An arginine on one helix of the target, a bacterial putative PIN domain protein, offered the starting nanobody a positive charge to pair with. Nearby lay a patch of leucine, tryptophan and isoleucine side chains, interspersed with glutamines.

Target sequence: MLLYLDTCCFNRPFDEQAQVKIRLETEAKLHIQQLILEGKYKLAWSYVLDYENNLNPYVERQSRILQWKNIAKKTCNEAESILQEVEKLQKLGLKVVDSLHIACAMYLQCAYIITTDTGMLNKNVPKITVVNPIDFVRKESAA

Starting nanobody: QVQLQESGGGLVQPGGSLRLSCAASGTYFSVLDMGWYRQAPGKERELVASITGFGLTYYAESVEGRFTISRDNVKNTLYLQMNSLKPEDTAMYYCRDEDLGSWGQGTQVTVSS

Predicted structure:
Amino acid sequence: MLLYLDTCCFNRPFDEQAQVKIRLETEAKLHIQQLILEGKYKLAWSYVLDYENNLNPYVERQSRILQWKNIAKKTCNEAESILQEVEKLQKLGLKVVDSLHIACAMYLQCAYIITTDTGMLNKNVPKITVVNPIDFVRKESAA
Amino acid sequence: QVQLQESGGGLVQPGGSLRLSCAASGTYFSVLDMGWYRQAPGKERELVASITGFGLTYYAESVEGRFTISRDNVKNTLYLQMNSLKPEDTAMYYCRDEDLGSWGQGTQVTVSS
């Protein structure tokens, strides 16, 4: 099963960990990343993730996130079909960057997009499942 | 949550060596960025060294070349090898989980002739 992790899944807003929601989301992100390292899920990567990581002002964080690219099983670059899908997604009211992430995940045939971005979560995007890290872990941990 | 327990501190002569250990309990250890910090009496706690889950390391200038941070993801243990110890290295040493902000209780290192 191929997962697409939005940029927020690699960030750790450390000073905000006192908020219960943010702490729970961070623990869920760590669990998903652990499952990827154990081989239960495969990681997707995209030029859009590269673009956003290159904007990170903290070189240490940029380098840490880039290490995740090295274990990705499928990667995509810009393609005409991706850009065409972005146009359709923007008509749903999605921001350009969010539309690019979703279009890349569709192109790579990912099962899920994992994100904490409410703009992406709140839109009814056809053909792919957009899910919060907490909800993903709950579904996959049901015994 | 991760629980952290340091060990390996003690009294050592200048020029000597010590190896600190930090046992981590809980899940996620292999994904966590980890760090060693120290606090000398009357000073602020300072970063000594850090290591990512993938093994990328950083060292404070004051310890570079003398200290080596490492990790064992099978044993869920973080290490700090301290060589060529100086009296200025005397401090309480703490391990930290850099993702969730958990601290150990610390282990004392005293470098004295």

Residues are numbered sequentially along each chain, not by an antibody scheme. The arginine was R64, and it formed salt bridges with the binder's D33 in CDR1 and D99 in CDR3. The binder's Y28, V31, L32, D99 and L100 gathered around target L30, while F54 in CDR2 lay against target L37, Q67, W68 and I71.

All structures and outcomes here were computed, with no laboratory measurement behind them. Each variant was compared with the baseline, the best design up to that point.

## Variant 1: R96P

R96P ranked far worse than the starting design. Binder R96, at the base of CDR3, had only grazed target F14, yet with proline there the complex could not be placed reliably. So slight a contact does not explain the loss. Proline restricts the backbone and lacks an amide hydrogen, so it may have distorted the loop.

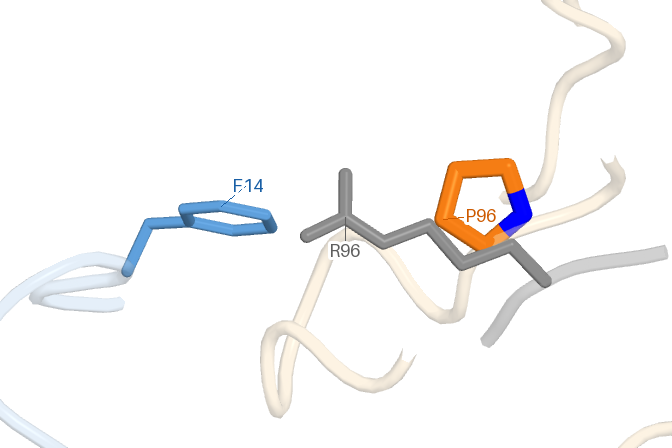
R96P near target F14, with the old side chain in gray, the new one in orange and target residues in blue. Dashes in these pictures mark polar contacts in a single prediction; the description keeps to bonds found in a majority of the models.

## Variant 2: F54Y+L100I

The pair F54Y+L100I also ranked far worse. Binder F54 had rested on target L37, Q67, W68 and I71, and binder L100 on T26, E27 and L30; the variant had no dependable binding arrangement. An added hydroxyl or a shifted branch point could each spoil a close nonpolar fit, but their effects could not be separated.

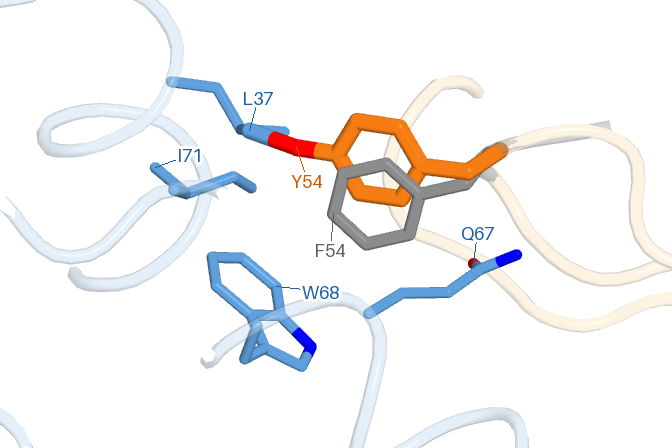
F54Y beside target L37, Q67, W68 and I71.

## Variant 3: R96H

With R96H the ranking was essentially unchanged, and the baseline stayed. Histidine made no consistent contact with the target, giving up the arginine's brush with F14. That touch and a full positive charge were apparently dispensable, which supports a backbone explanation for the proline result.

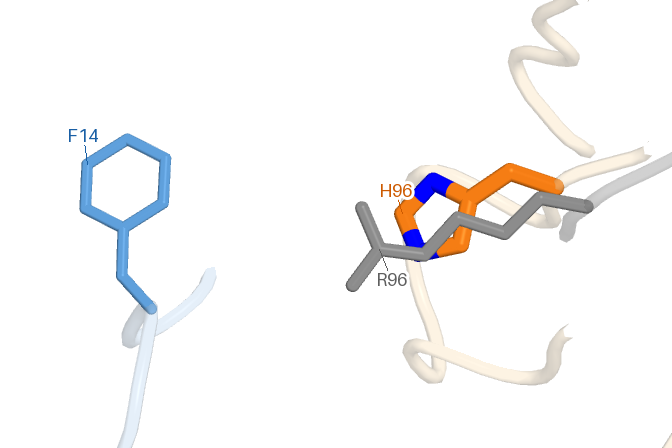
R96H near target F14.

## Variant 4: Y28D

Y28D ranked far worse. The CDR1 tyrosine had covered target L30 and H31, whereas the aspartate variant yielded no trustworthy complex. The mutation removed a broad ring and put a negative charge near a leucine and the acidic target E27, and both changes probably counted against it.

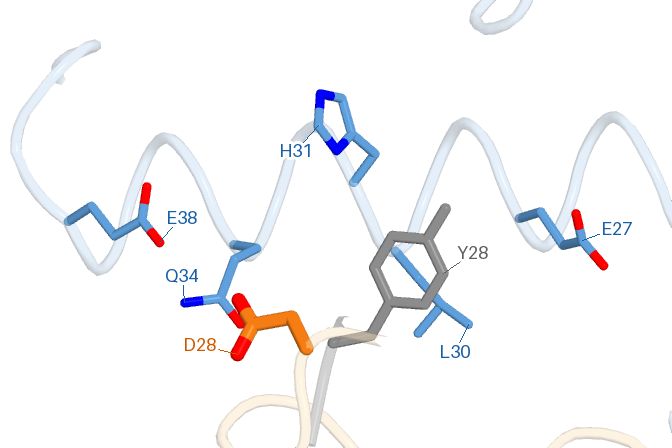
Y28D, laid onto the earlier design's pose, with target E27, L30, H31, Q34 and E38.

## Variant 5: S30Y

A worse ranking followed S30Y. Binder S30 in CDR1 had made only glancing contact with target Q34 and L37, and with tyrosine the binder's position became uncertain. The large ring may have crowded this edge of the interface or disturbed the loop.

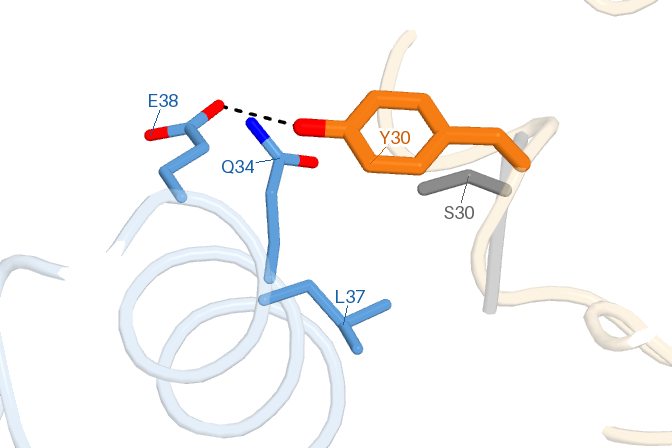
S30Y near target Q34, L37 and E38.

## Variant 6: F54D

F54D ranked far worse, and no convincing complex emerged. The binder's phenylalanine had covered the largely nonpolar patch of target L37, Q67, W68 and I71. Aspartate is too small to fill that space and costly to strip of water, so the patch likely needed a hydrophobic partner.

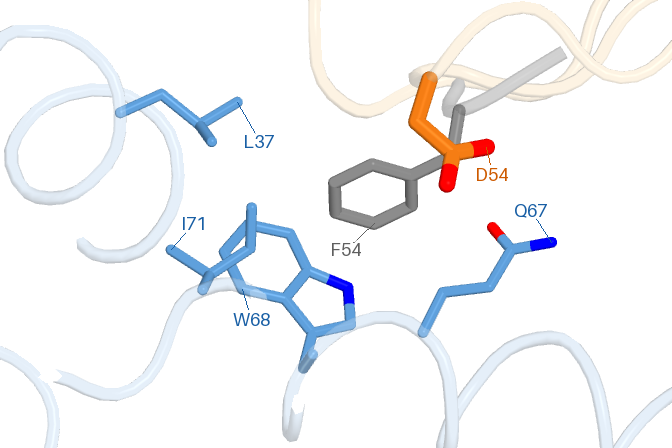
F54D beside target L37, Q67, W68 and I71.

## Variant 7: F29Y+D33E

F29Y+D33E ranked better and became the baseline. In CDR1, neither F29 nor Y29 touched the target consistently. E33 kept the salt bridge that D33 had made with target R64, though it no longer packed against that residue. Elsewhere, binder Y28 gained a hydrogen bond to target E27 and contact with Q34. Glutamate's longer reach was a plausible cause, but this variant alone could credit neither mutation.

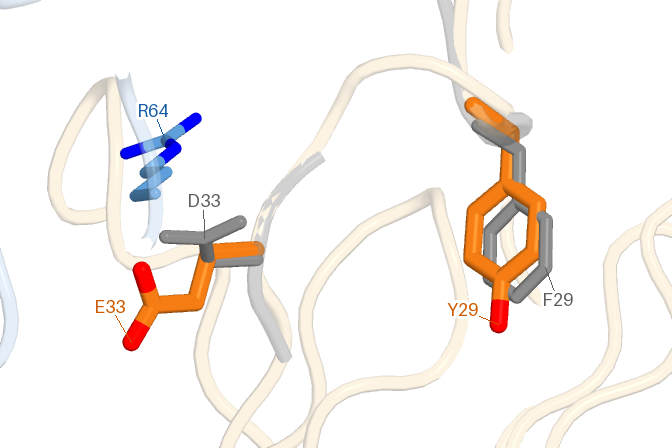
D33E and F29Y, shown with target R64.

## Variant 8: T52D

Adding T52D produced a design that ranked better again, and it was carried forward. In CDR2, T52 had hydrogen-bonded to target Q67; D52 instead lay against R64 and formed a salt bridge with it. Binder E33 gained a salt bridge to target R61, and binder S50 a hydrogen bond to E60. Meanwhile binder Y28 traded its new contacts with E27 and Q34 for H31. Another carboxylate seemed to suit this arginine-rich region.

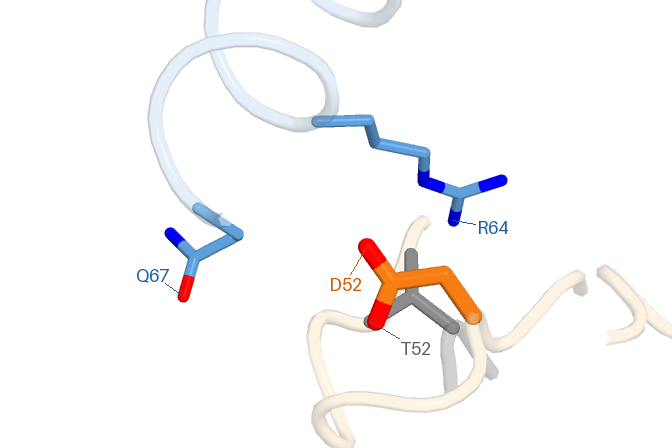
T52D with target R64 and Q67.

## Variant 9: V31D

V31D ranked far worse than the new baseline. The CDR1 valine had sat against target Q33 and Q34, and its replacement left the docking unresolved. Unlike position 52, this spot faced neutral amides with nonpolar residues close by, so a carboxylate probably lost water without finding a countercharge.

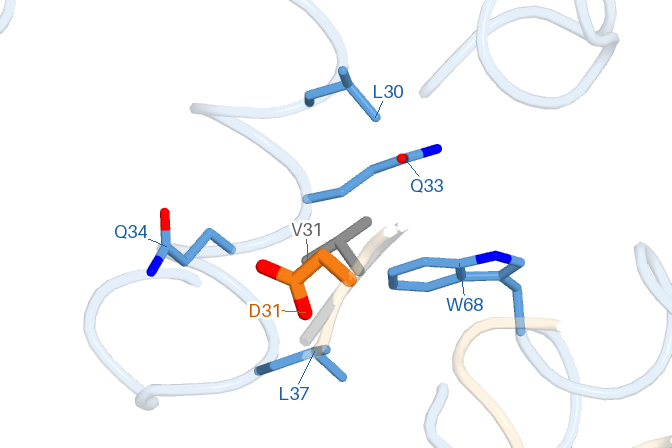
V31D, laid onto the earlier design's pose, with target L30, Q33, Q34, L37 and W68.

## Variant 10: Y28T

The Y28T variant ranked worse. Threonine still touched target L30 and H31, as tyrosine had, and binder V31 gained contact with target W68. The list of partners thus did not explain the decline; the smaller side chain presumably covered less of their surface.

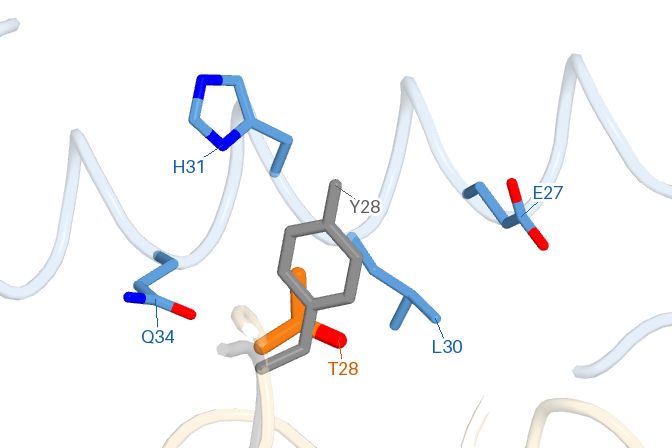
Y28T with target E27, L30, H31 and Q34.

## Variant 11: L56Y

L56Y ranked far worse. The CDR2 leucine had nestled against target S63 and R64, with a backbone hydrogen bond to R64, but tyrosine only skimmed the arginine. The binder also lost E33's salt bridge to target R12, S50's hydrogen bond to E60 and Y58's packing on E60. The rigid ring apparently fitted poorly and unsettled its neighbors.

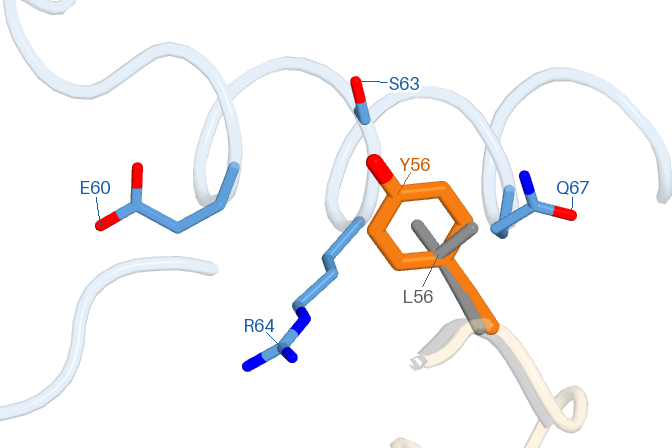
L56Y with target E60, S63, R64 and Q67.

## Variant 12: E33D

Restoring aspartate through E33D made the design rank worse. Binder E33 had formed salt bridges with target R12, R61 and R64, despite lying near the like-charged E60. D33 kept only its packing and salt bridge with R64, and binder L56 lost its backbone hydrogen bond to that arginine. Since Y29 remained, this variant isolated the value of glutamate in this background: its extra methylene probably let it reach across the arginine cluster.

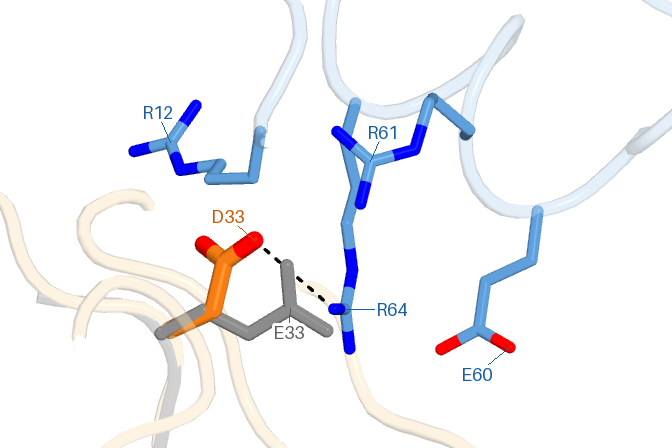
E33D among target R12, E60, R61 and R64.

## Variant 13: Y58Q

Y58Q ranked worse as well. Glutamine at this CDR2 position still rested on target E60, but binder S50 lost its hydrogen bonds to E60 and R64, and binder E33 its salt bridge to R61. New contacts, binder Y28 with Q34 and a salt bridge from binder D99 to R64, did not compensate. The ring may have braced the polar network in a way that a flexible amide could not.

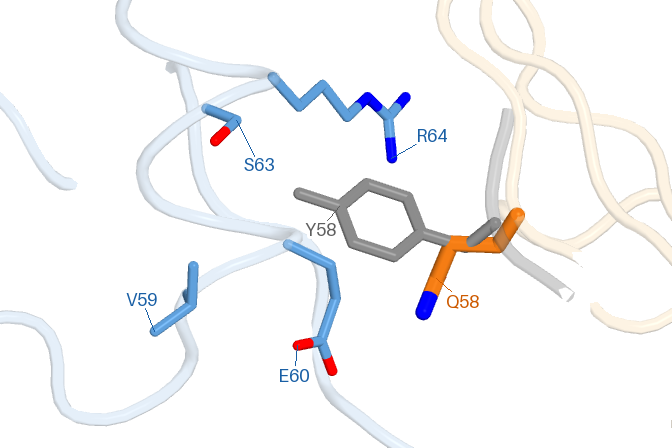
Y58Q with target V59, E60, S63 and R64.

## Variant 14: D52Q

With D52Q, the design ranked far worse. Glutamine stayed against target R64 and hydrogen-bonded to the backbone of E60, but could not replace the aspartate's salt bridge. Binder D99 picked up a salt bridge to R64, while binder E33 lost R61 and binder S50 lost its bonds to E60 and R64. Together with the threonine comparison, this suggested that position 52 benefited from a short, negatively charged side chain.

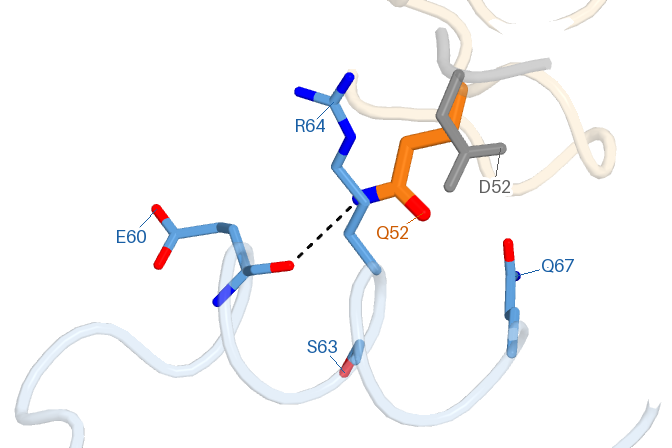
D52Q with target E60, S63, R64 and Q67.

## Variant 15: Y28S

Y28S ranked far worse. Serine kept contact with target L30 and hydrogen-bonded to Q34 through both side chain and backbone, but lost H31. Binder V31 gained target W68, while the distant binder S50 and Y58 lost their contacts with E60. Tyrosine outranked threonine, serine and aspartate here, suggesting that broad coverage mattered more than small polar contacts.

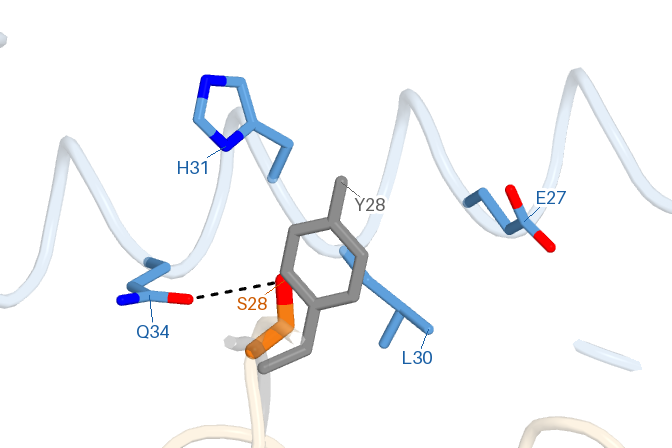
Y28S with target E27, L30, H31 and Q34.

## Variant 16: V31A

V31A ranked better and replaced the baseline. Alanine preserved valine's packing on target Q33 and Q34 and added a backbone hydrogen bond to Q34. Binder S30 also gained a backbone hydrogen bond to Q34, and binder Y28 regained its hydrogen bond to E27 and contact with Q34. The smaller side chain probably let CDR1 settle closer to the helix without introducing a charge, as aspartate had.

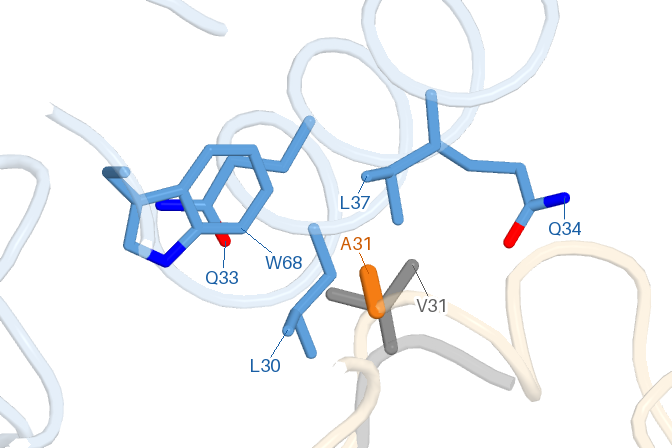
V31A with target L30, Q33, Q34, L37 and W68.

## The resulting design

The best design carried F29Y+V31A+D33E+T52D. It ranked far better than the start, and its interface was predicted with confidence.

Final nanobody: QVQLQESGGGLVQPGGSLRLSCAASGTYYSALEMGWYRQAPGKERELVASIDGFGLTYYAESVEGRFTISRDNVKNTLYLQMNSLKPEDTAMYYCRDEDLGSWGQGTQVTVSS

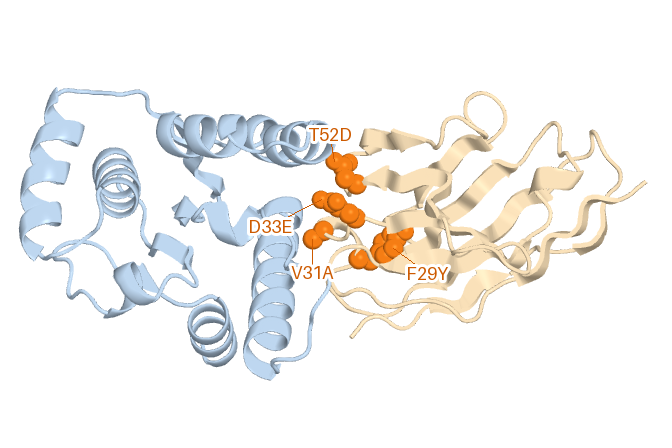
The whole final complex, with the target in pale blue, the binder in pale orange and side chains that differ from the start as orange spheres.

## What the target wanted

At the target's R12, R61 and R64, the predictions favored acids of the right length: glutamate at binder position 33 to span the cluster, and aspartate at 52 to pair with R64. Binder L56 and Y58 flanked this network, and both outranked their replacements.

On the less polar surface, they favored large rings: binder Y28 over target L30 and Q34, and binder F54 over L37, W68 and I71. Between these, small residues were preferred, serine at 30 and alanine at 31, with their backbones bonding to target Q34. Binder L32 and L100 also covered target L30, and binder E98 and D99 met R12, but none was tested alone; neither was Y29.

The predictions argued against aspartate at binder positions 28, 31 and 54, tyrosine at 30 and 56, small polar replacements for Y28, glutamine at 52 and 58, and proline at 96. Overall, they favored negative charge where an arginine could answer it, and close-fitting, uncharged side chains around the nonpolar patch.